# Mutating a nanobody against the Peregrin bromodomain

The target is the bromodomain of human Peregrin: MQLTPFLILLRKTLEQLQEKDTGNIFSEPVPLSEVPDYLDHIKKPMDFFTMKQNLEAYRYLNFDDFEEDFNLIVSNCLKYNAKDTIFYRAAVRLREQGGAVLRQA

The starting nanobody, numbered sequentially rather than by an antibody scheme: QLQLVESGGGLVQAGGSLRLSCTASGSSKVMGWFRQGPGKEREFVASIDRSGGDTYYVDSVKGRFTISRDNAKNTLYLQMNSLKSEDTAVYYCAALIVFGPSGYAHWGKGTRVTVSS

Predicted complex (target, then binder):
């Protein structure tokens, strides 16, 4: 696949994934200055803004690498946050609805 | 710094209703209400995401309390109906960042609710 059609596909897919995050929970990085223990638990933080930067910097050369970062958004949230929270529930929904988006791409 | 100011607390008879407000100095993604009763630790009451579409309540208030928000005014609300003496507490507005091993939030100063029998 030529690079330009691939980047167009990734941009469309990322937009569709981000639409499933209706509360914008995952739109920006967890602020490490305000959550000083975050990196004690999470080895590779990820969020939709960071994914957009990686995409435009040509860091996604195949769909698997893109999907891996999306899965990190979900798994990091499920790992850090307690089950009985809006944060955890948002990650569960994003996994389900985002999984559907990725299967159709 | 994000600042949160609660209002609407007071004295109310059991079975009565009260509406709390919290005005924020800026926008926030997840907001919530916590409360601290006499001799108790602060406990979660309710939370709401930015869209208003996802809400979560502690079991003891389900069906009686309703959380809502007005994003144009940066204001969070808690409608409290069918109040019980057990609801007596200082109620705190919170802007939640995460809620895992540690809960990180910006907190208001609180507003006191006293439910008399």
């Amino acid at each position: 696949m030529q690079l330009t059609p691939f980047l167009i596909l990734l941009r469309k897919t990322l937009e569709q994934l981000q639409e499933k995050d209706t509360g914008n929970i995952f739109s920006e990085p967890v602020p490490l200055s305000e959550v000083p223990d975050y990196l004690d638990h999470i080895k590779k933080p990820m969020d939709f803004f960071t994914m957009k930067q990686n995409l435009e910097a040509y860091r996604y050369l195949n769909f698997d690498d893109f999907e891996e970062d999306f899965n990190l958004i979900v798994s990091n949230c499920l790992k850090y946050n307690a089950k009985d929270t809006i944060f955890y529930r948002a990650a569960v929904r994003l996994r389900e609805q985002g999984g559907a988006v990725l299967r159709q791409a | 710094q994000l600042q949160l100011v609660e209002s609407g607390g007071g004295l109310v008879q059991a079975g009565g209703s009260l509406r709390l407000s919290c005005t924020a100095s800026g926008s926030s993604k997840v907001m919530g209400w916590f409360r601290q009763g006499p001799g108790k630790e602060r406990e979660f009451v309710a939370s709401i995401d930015r869209s208003g579409g996802d809400t979560y309540y502690v079991d003891s208030v389900k069906g009686r309390f309703t959380i809502s928000r007005d994003n144009a005014k940066n204001t969070l609300y808690l409608q409290m109906n069918s109040l019980k003496s057990e609801d007596t507490a200082v109620y705190y507005c919170a802007a939640l960042i995460v809620f895992g091993p540690s809960g990180y939030a910006h907190w208001g100063k609180g507003t006191r609710v006293t439910v008399s029998s």

Every structure and binding outcome here is a computer model's prediction, not a measurement.

Round 1. The starting nanobody is the first reference, the design to beat. Mutating its aspartate 49 to histidine, in the second binding loop (CDR2), makes it far less likely to bind, by the model. Asp49 only grazes target Gly23 and Ile86, and the mutant cannot be placed reliably. The larger ring may not fit, but such light contacts do not settle the cause.

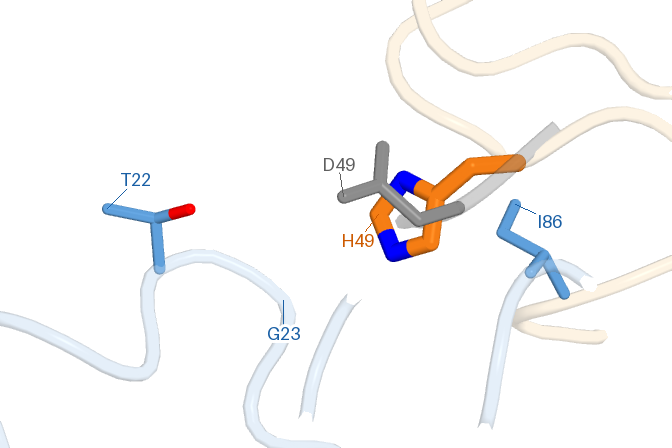
Aspartate 49 (gray) to histidine (orange), with target Thr22, Gly23 and Ile86 (blue). Throughout, dashed lines are the polar contacts of just the one model drawn; the discussion ignores those that don't recur across predictions.

Round 2. Valine 98 to isoleucine, in the third binding loop (CDR3), lowers the predicted likelihood of binding. Val98 rests against target Val35 and Tyr80, and isoleucine also reaches target Val30, Tyr38 and Asn81. Despite some gains elsewhere, binder Lys29 loses its hydrogen bonds to target Asn24 and Ser27, suggesting that the added bulk shifts the nanobody at a cost.

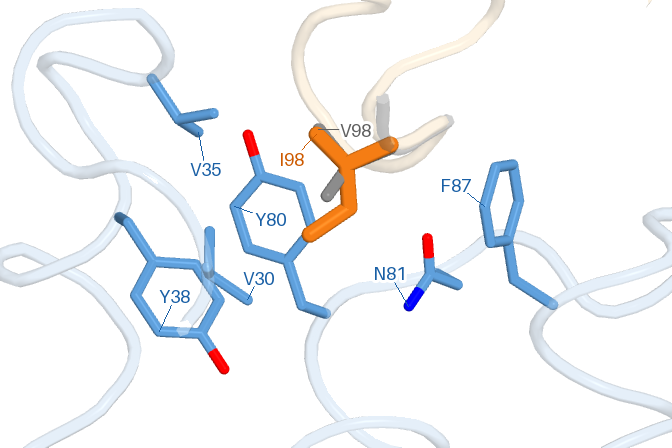
Valine 98 to isoleucine, with target Val30, Val35, Tyr38, Tyr80 and Asn81.

Round 3. With proline 101 to serine, also in CDR3, the model finds binding about as likely as before. Proline lies against target His41 and Tyr80, whereas the small, polar serine finds no lasting partner. New hydrophobic contacts, from binder Val30 to target Ile25 and from binder Val98 to target Val30, may offset the loss. A tie leaves the reference in place.

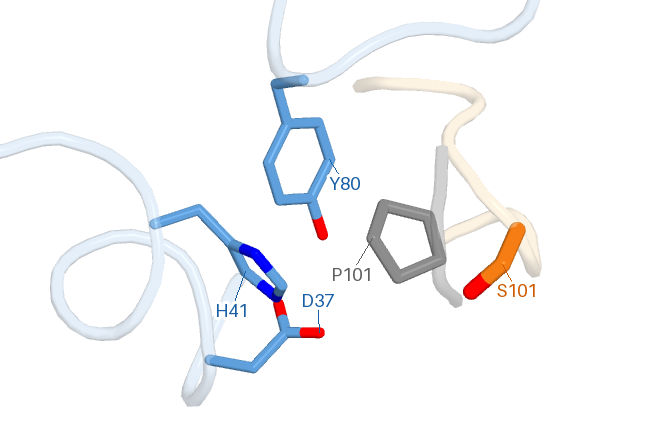
Proline 101 to serine, with target Asp37, His41 and Tyr80.

Round 4. Changing the neighbouring glycine 100 to methionine leaves the nanobody much less likely to bind, by the model. Gly100 skims target Tyr80, Asn81 and Ala82, and the mutant yields no dependable complex. This part of CDR3 may lack room for a side chain, or need a backbone bend that glycine adopts easily.

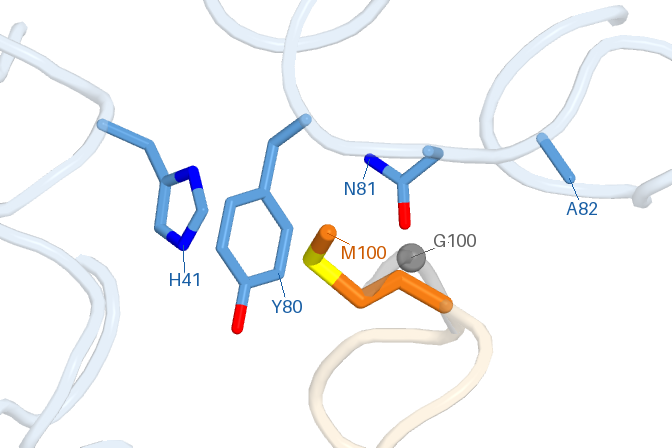
Glycine 100 to methionine, with target His41, Tyr80, Asn81 and Ala82.

Round 5. Proline 101 to lysine makes predicted binding neither more nor less likely. The flexible, charged lysine only brushes target His41 and Tyr80, where proline sits closely. Binder Val30 and Arg50 pick up contacts with target Ile25 and Asn24, respectively, which may compensate.

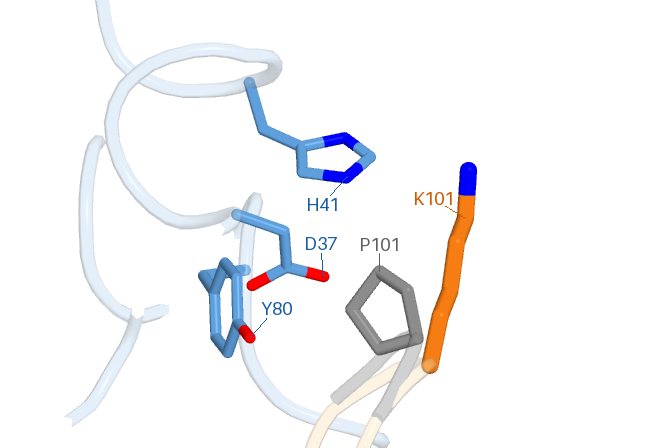
Proline 101 to lysine, with target Asp37, His41 and Tyr80.

Round 6. At the start of CDR2, isoleucine 48 to leucine leaves the modelled chance of binding about the same. Both isomers make only glancing contact with target Ile86, so their branching probably matters little. Binder Asp54 gains a contact with that same residue, without evident benefit.

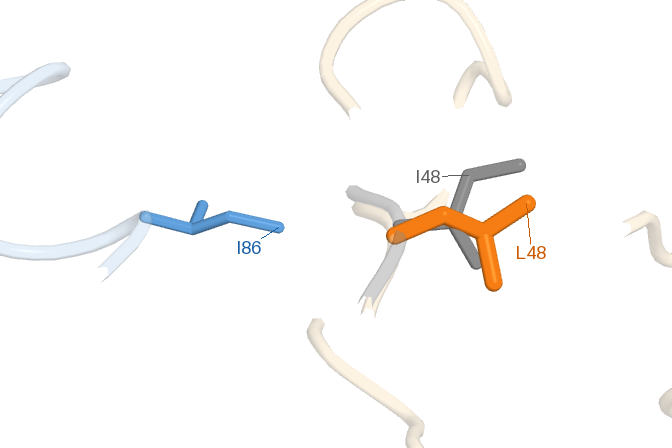
Isoleucine 48 to leucine, with target Ile86.

Round 7. After valine 30 to isoleucine, in the first binding loop (CDR1), the model judges the nanobody less likely to bind. The valine nestles against target Ile86 and Phe87, while the mutant's placement is uncertain. This hydrophobic fit may be too snug for another carbon.

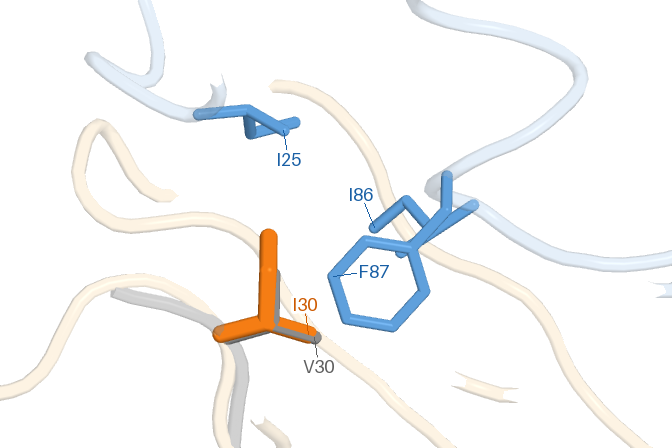
Binder valine 30 to isoleucine, with target Ile25, Ile86 and Phe87.

Round 8. Valine 98 to leucine gives a design about as likely to bind as the reference, by the model. Leucine keeps the contacts with target Val35 and Tyr80 and adds target Val30 and Tyr38. However, binder Lys29 loses its hydrogen bond to target Ser27, and binder Asp54 and Thr55 lose their salt bridge and hydrogen bond to target Arg89. As with isoleucine, broader packing seems to cost polar contacts elsewhere.

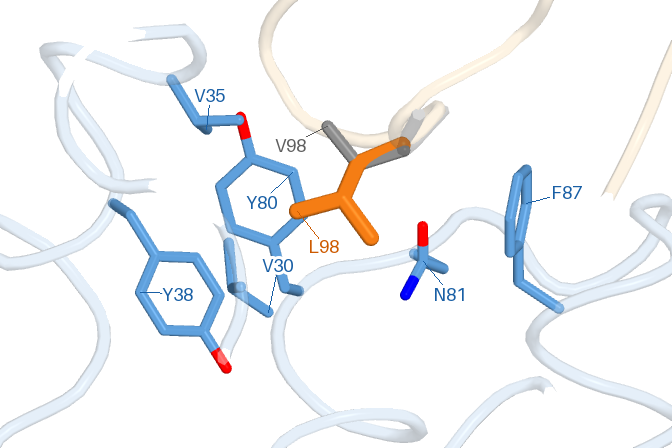
Valine 98 to leucine, with target Val30, Val35, Tyr38 and Tyr80.

Round 9. Mutating valine 98 to glycine makes binding far less likely in the prediction. No side chain remains to meet target Val35 and Tyr80, and no trustworthy arrangement emerges. Together, the substitutions here suggest that the site needs a hydrophobic group, and that valine is big enough.

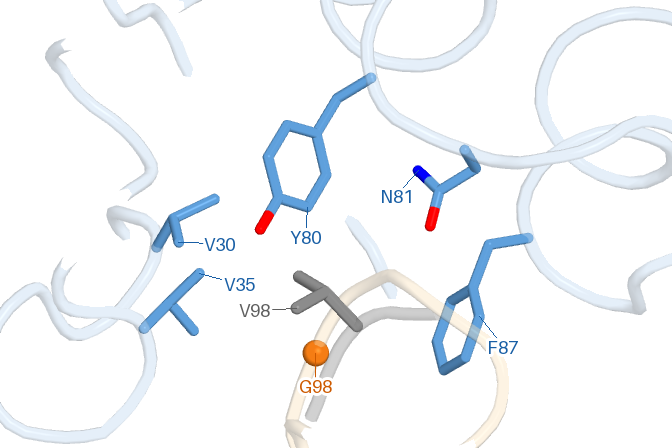
Valine 98 to glycine, with target Val30, Val35, Tyr80 and Phe87.

Round 10. Glycine 100 to alanine sharply reduces the modelled likelihood of binding. Glycine lies lightly beside target Tyr80, Asn81 and Ala82, yet a single added methyl group leaves the model unable to settle on a complex. Since alanine and methionine both fare badly, the position probably depends on glycine's tiny size or backbone freedom.

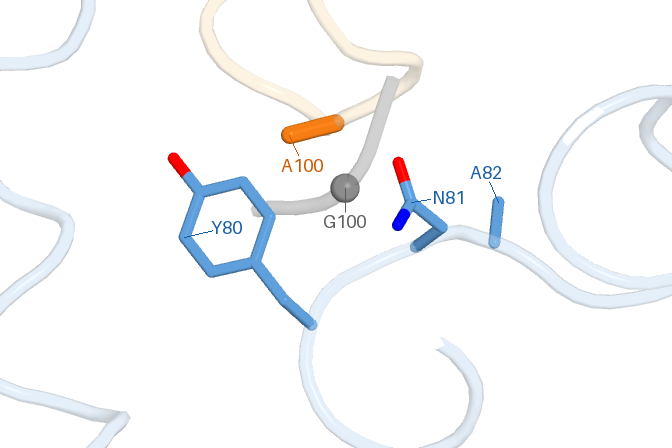
Glycine 100 to alanine, with target Tyr80, Asn81 and Ala82.

Round 11. Serine 102 to isoleucine, in CDR3, hardly alters how likely the model finds binding. Either residue just grazes target Asp37 and Tyr80. Changes elsewhere may cancel out: binder Tyr56 gains a hydrogen bond to target Arg89, for example, while binder Asp54 and Thr55 lose their links to it. The starting nanobody is still the reference.

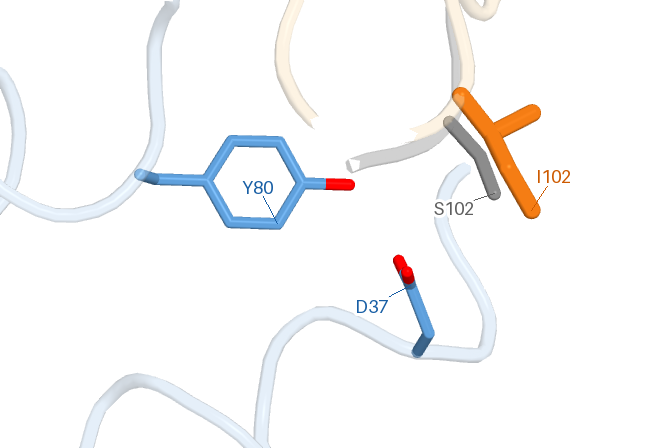
Serine 102 to isoleucine, with target Asp37 and Tyr80.

Round 12. With proline 101 to tyrosine, the nanobody is more likely to bind, by the model, and becomes the reference. Tyrosine keeps the packing against target His41 and Tyr80 and adds a hydrogen bond between its backbone and that of Tyr80. Binder Val30 also reaches target Ile25, while binder Tyr104 loses its hydrogen bond to target Asp37. Serine and lysine bring no gain here, so removing proline is not enough; the aromatic ring probably helps hold the loop against the target's rings.

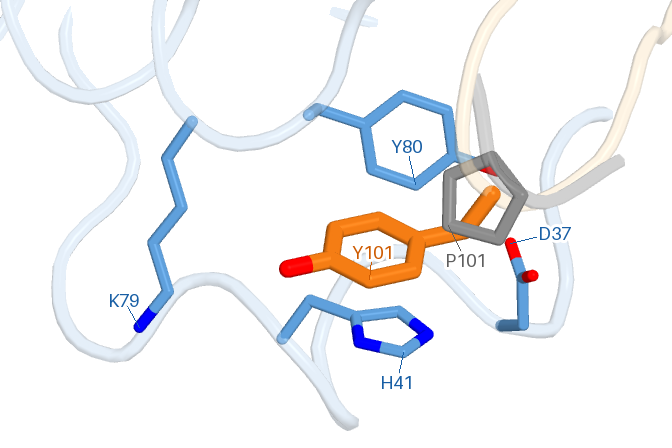
Proline 101 to tyrosine, with target Asp37, His41, Lys79 and Tyr80.

Round 13. Tyrosine 56 to histidine, just past CDR2, raises the predicted likelihood of binding and joins Tyr101 in the reference. Tyr56 leans on target Asp84 and Arg89, whereas histidine sits against target Asp84 and Thr85 and hydrogen-bonds to the Asp84 backbone. The smaller ring appears to put a polar nitrogen at a useful distance from this target loop.

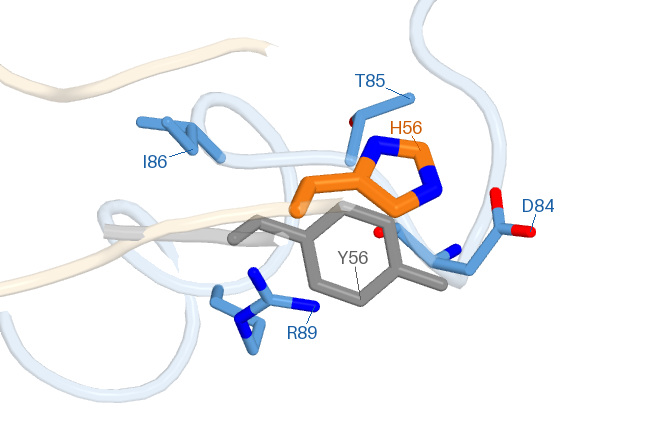
Tyrosine 56 to histidine, with target Asp84, Thr85, Ile86 and Arg89.

Round 14. For phenylalanine 99 to glycine, in CDR3, the model rates binding less likely, so Phe99 stays. The backbone hydrogen bonds to target Asn81 and Ala82 survive, but the ring's contacts with target Thr85 and Phe87 vanish. Binder Tyr101 also loses its packing against target His41 and its backbone bond to Tyr80. The phenyl ring seems both to cover hydrophobic surface and to steady the loop.

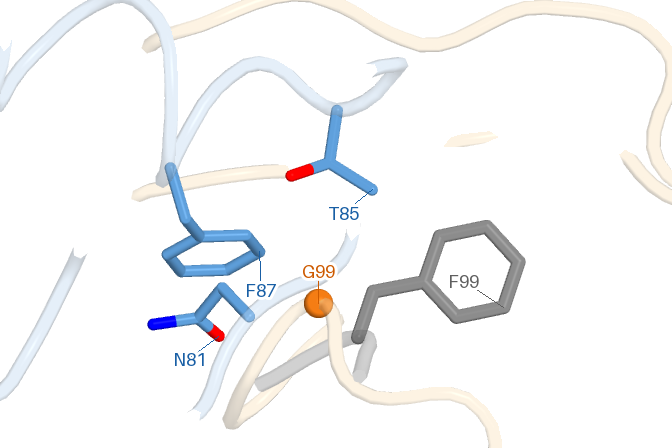
Phenylalanine 99 to glycine, with target Asn81, Thr85 and Phe87.

Round 15. Tyrosine 104 to arginine, further along CDR3, makes binding slightly more likely, by the model, and is kept. Arginine retains tyrosine's contacts with target Val35 and Pro36 but not Asp37, and no salt bridge appears despite the opposite charges. Binder Ile97 loses a contact with target Val35. The small gain may be indirect, as binder Ser102 now hydrogen-bonds to target Tyr80 through both backbone and side chain.

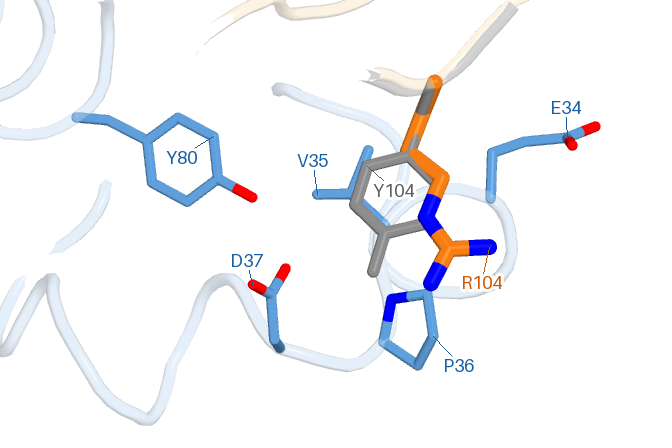
Tyrosine 104 to arginine, with target Glu34, Val35, Pro36, Asp37 and Tyr80.

The best design combines tyrosine 56 to histidine, proline 101 to tyrosine and tyrosine 104 to arginine. The model is confident of its interface and finds it far more likely to bind than the starting nanobody.

Its sequence is: QLQLVESGGGLVQAGGSLRLSCTASGSSKVMGWFRQGPGKEREFVASIDRSGGDTHYVDSVKGRFTISRDNAKNTLYLQMNSLKSEDTAVYYCAALIVFGYSGRAHWGKGTRVTVSS

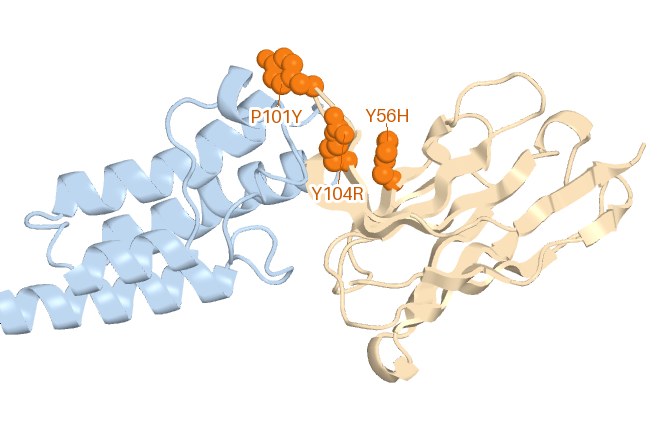
The final complex, with the target pale blue, the nanobody pale orange and its mutated His56, Tyr101 and Arg104 side chains as orange spheres.

Against this target, the predictions favor closely fitted hydrophobic contacts, carried largely by CDR3. Binder position 98 wants an aliphatic side chain, valine or leucine, against target Val35 and Tyr80. Binder Val30, Leu96 and Phe99 gather around target Phe87, while the Phe99 backbone bonds to target Asn81 and Ala82. Glycine is preferred at binder position 100, followed by a tyrosine against target His41 and Tyr80.

Around this core, the favored design has polar partners: binder His56 for the backbone of target Asp84, binder Lys29 for target Asn24 and Ser27, and binder Asp54 for target Arg89 and Arg93, although Lys29 and Asp54 are never themselves mutated. Arginine has a slight edge at binder position 104. The predictions argue against adding a side chain at binder position 100, stripping those at 98 or 99, placing isoleucine at 30 or 98, or putting histidine at 49.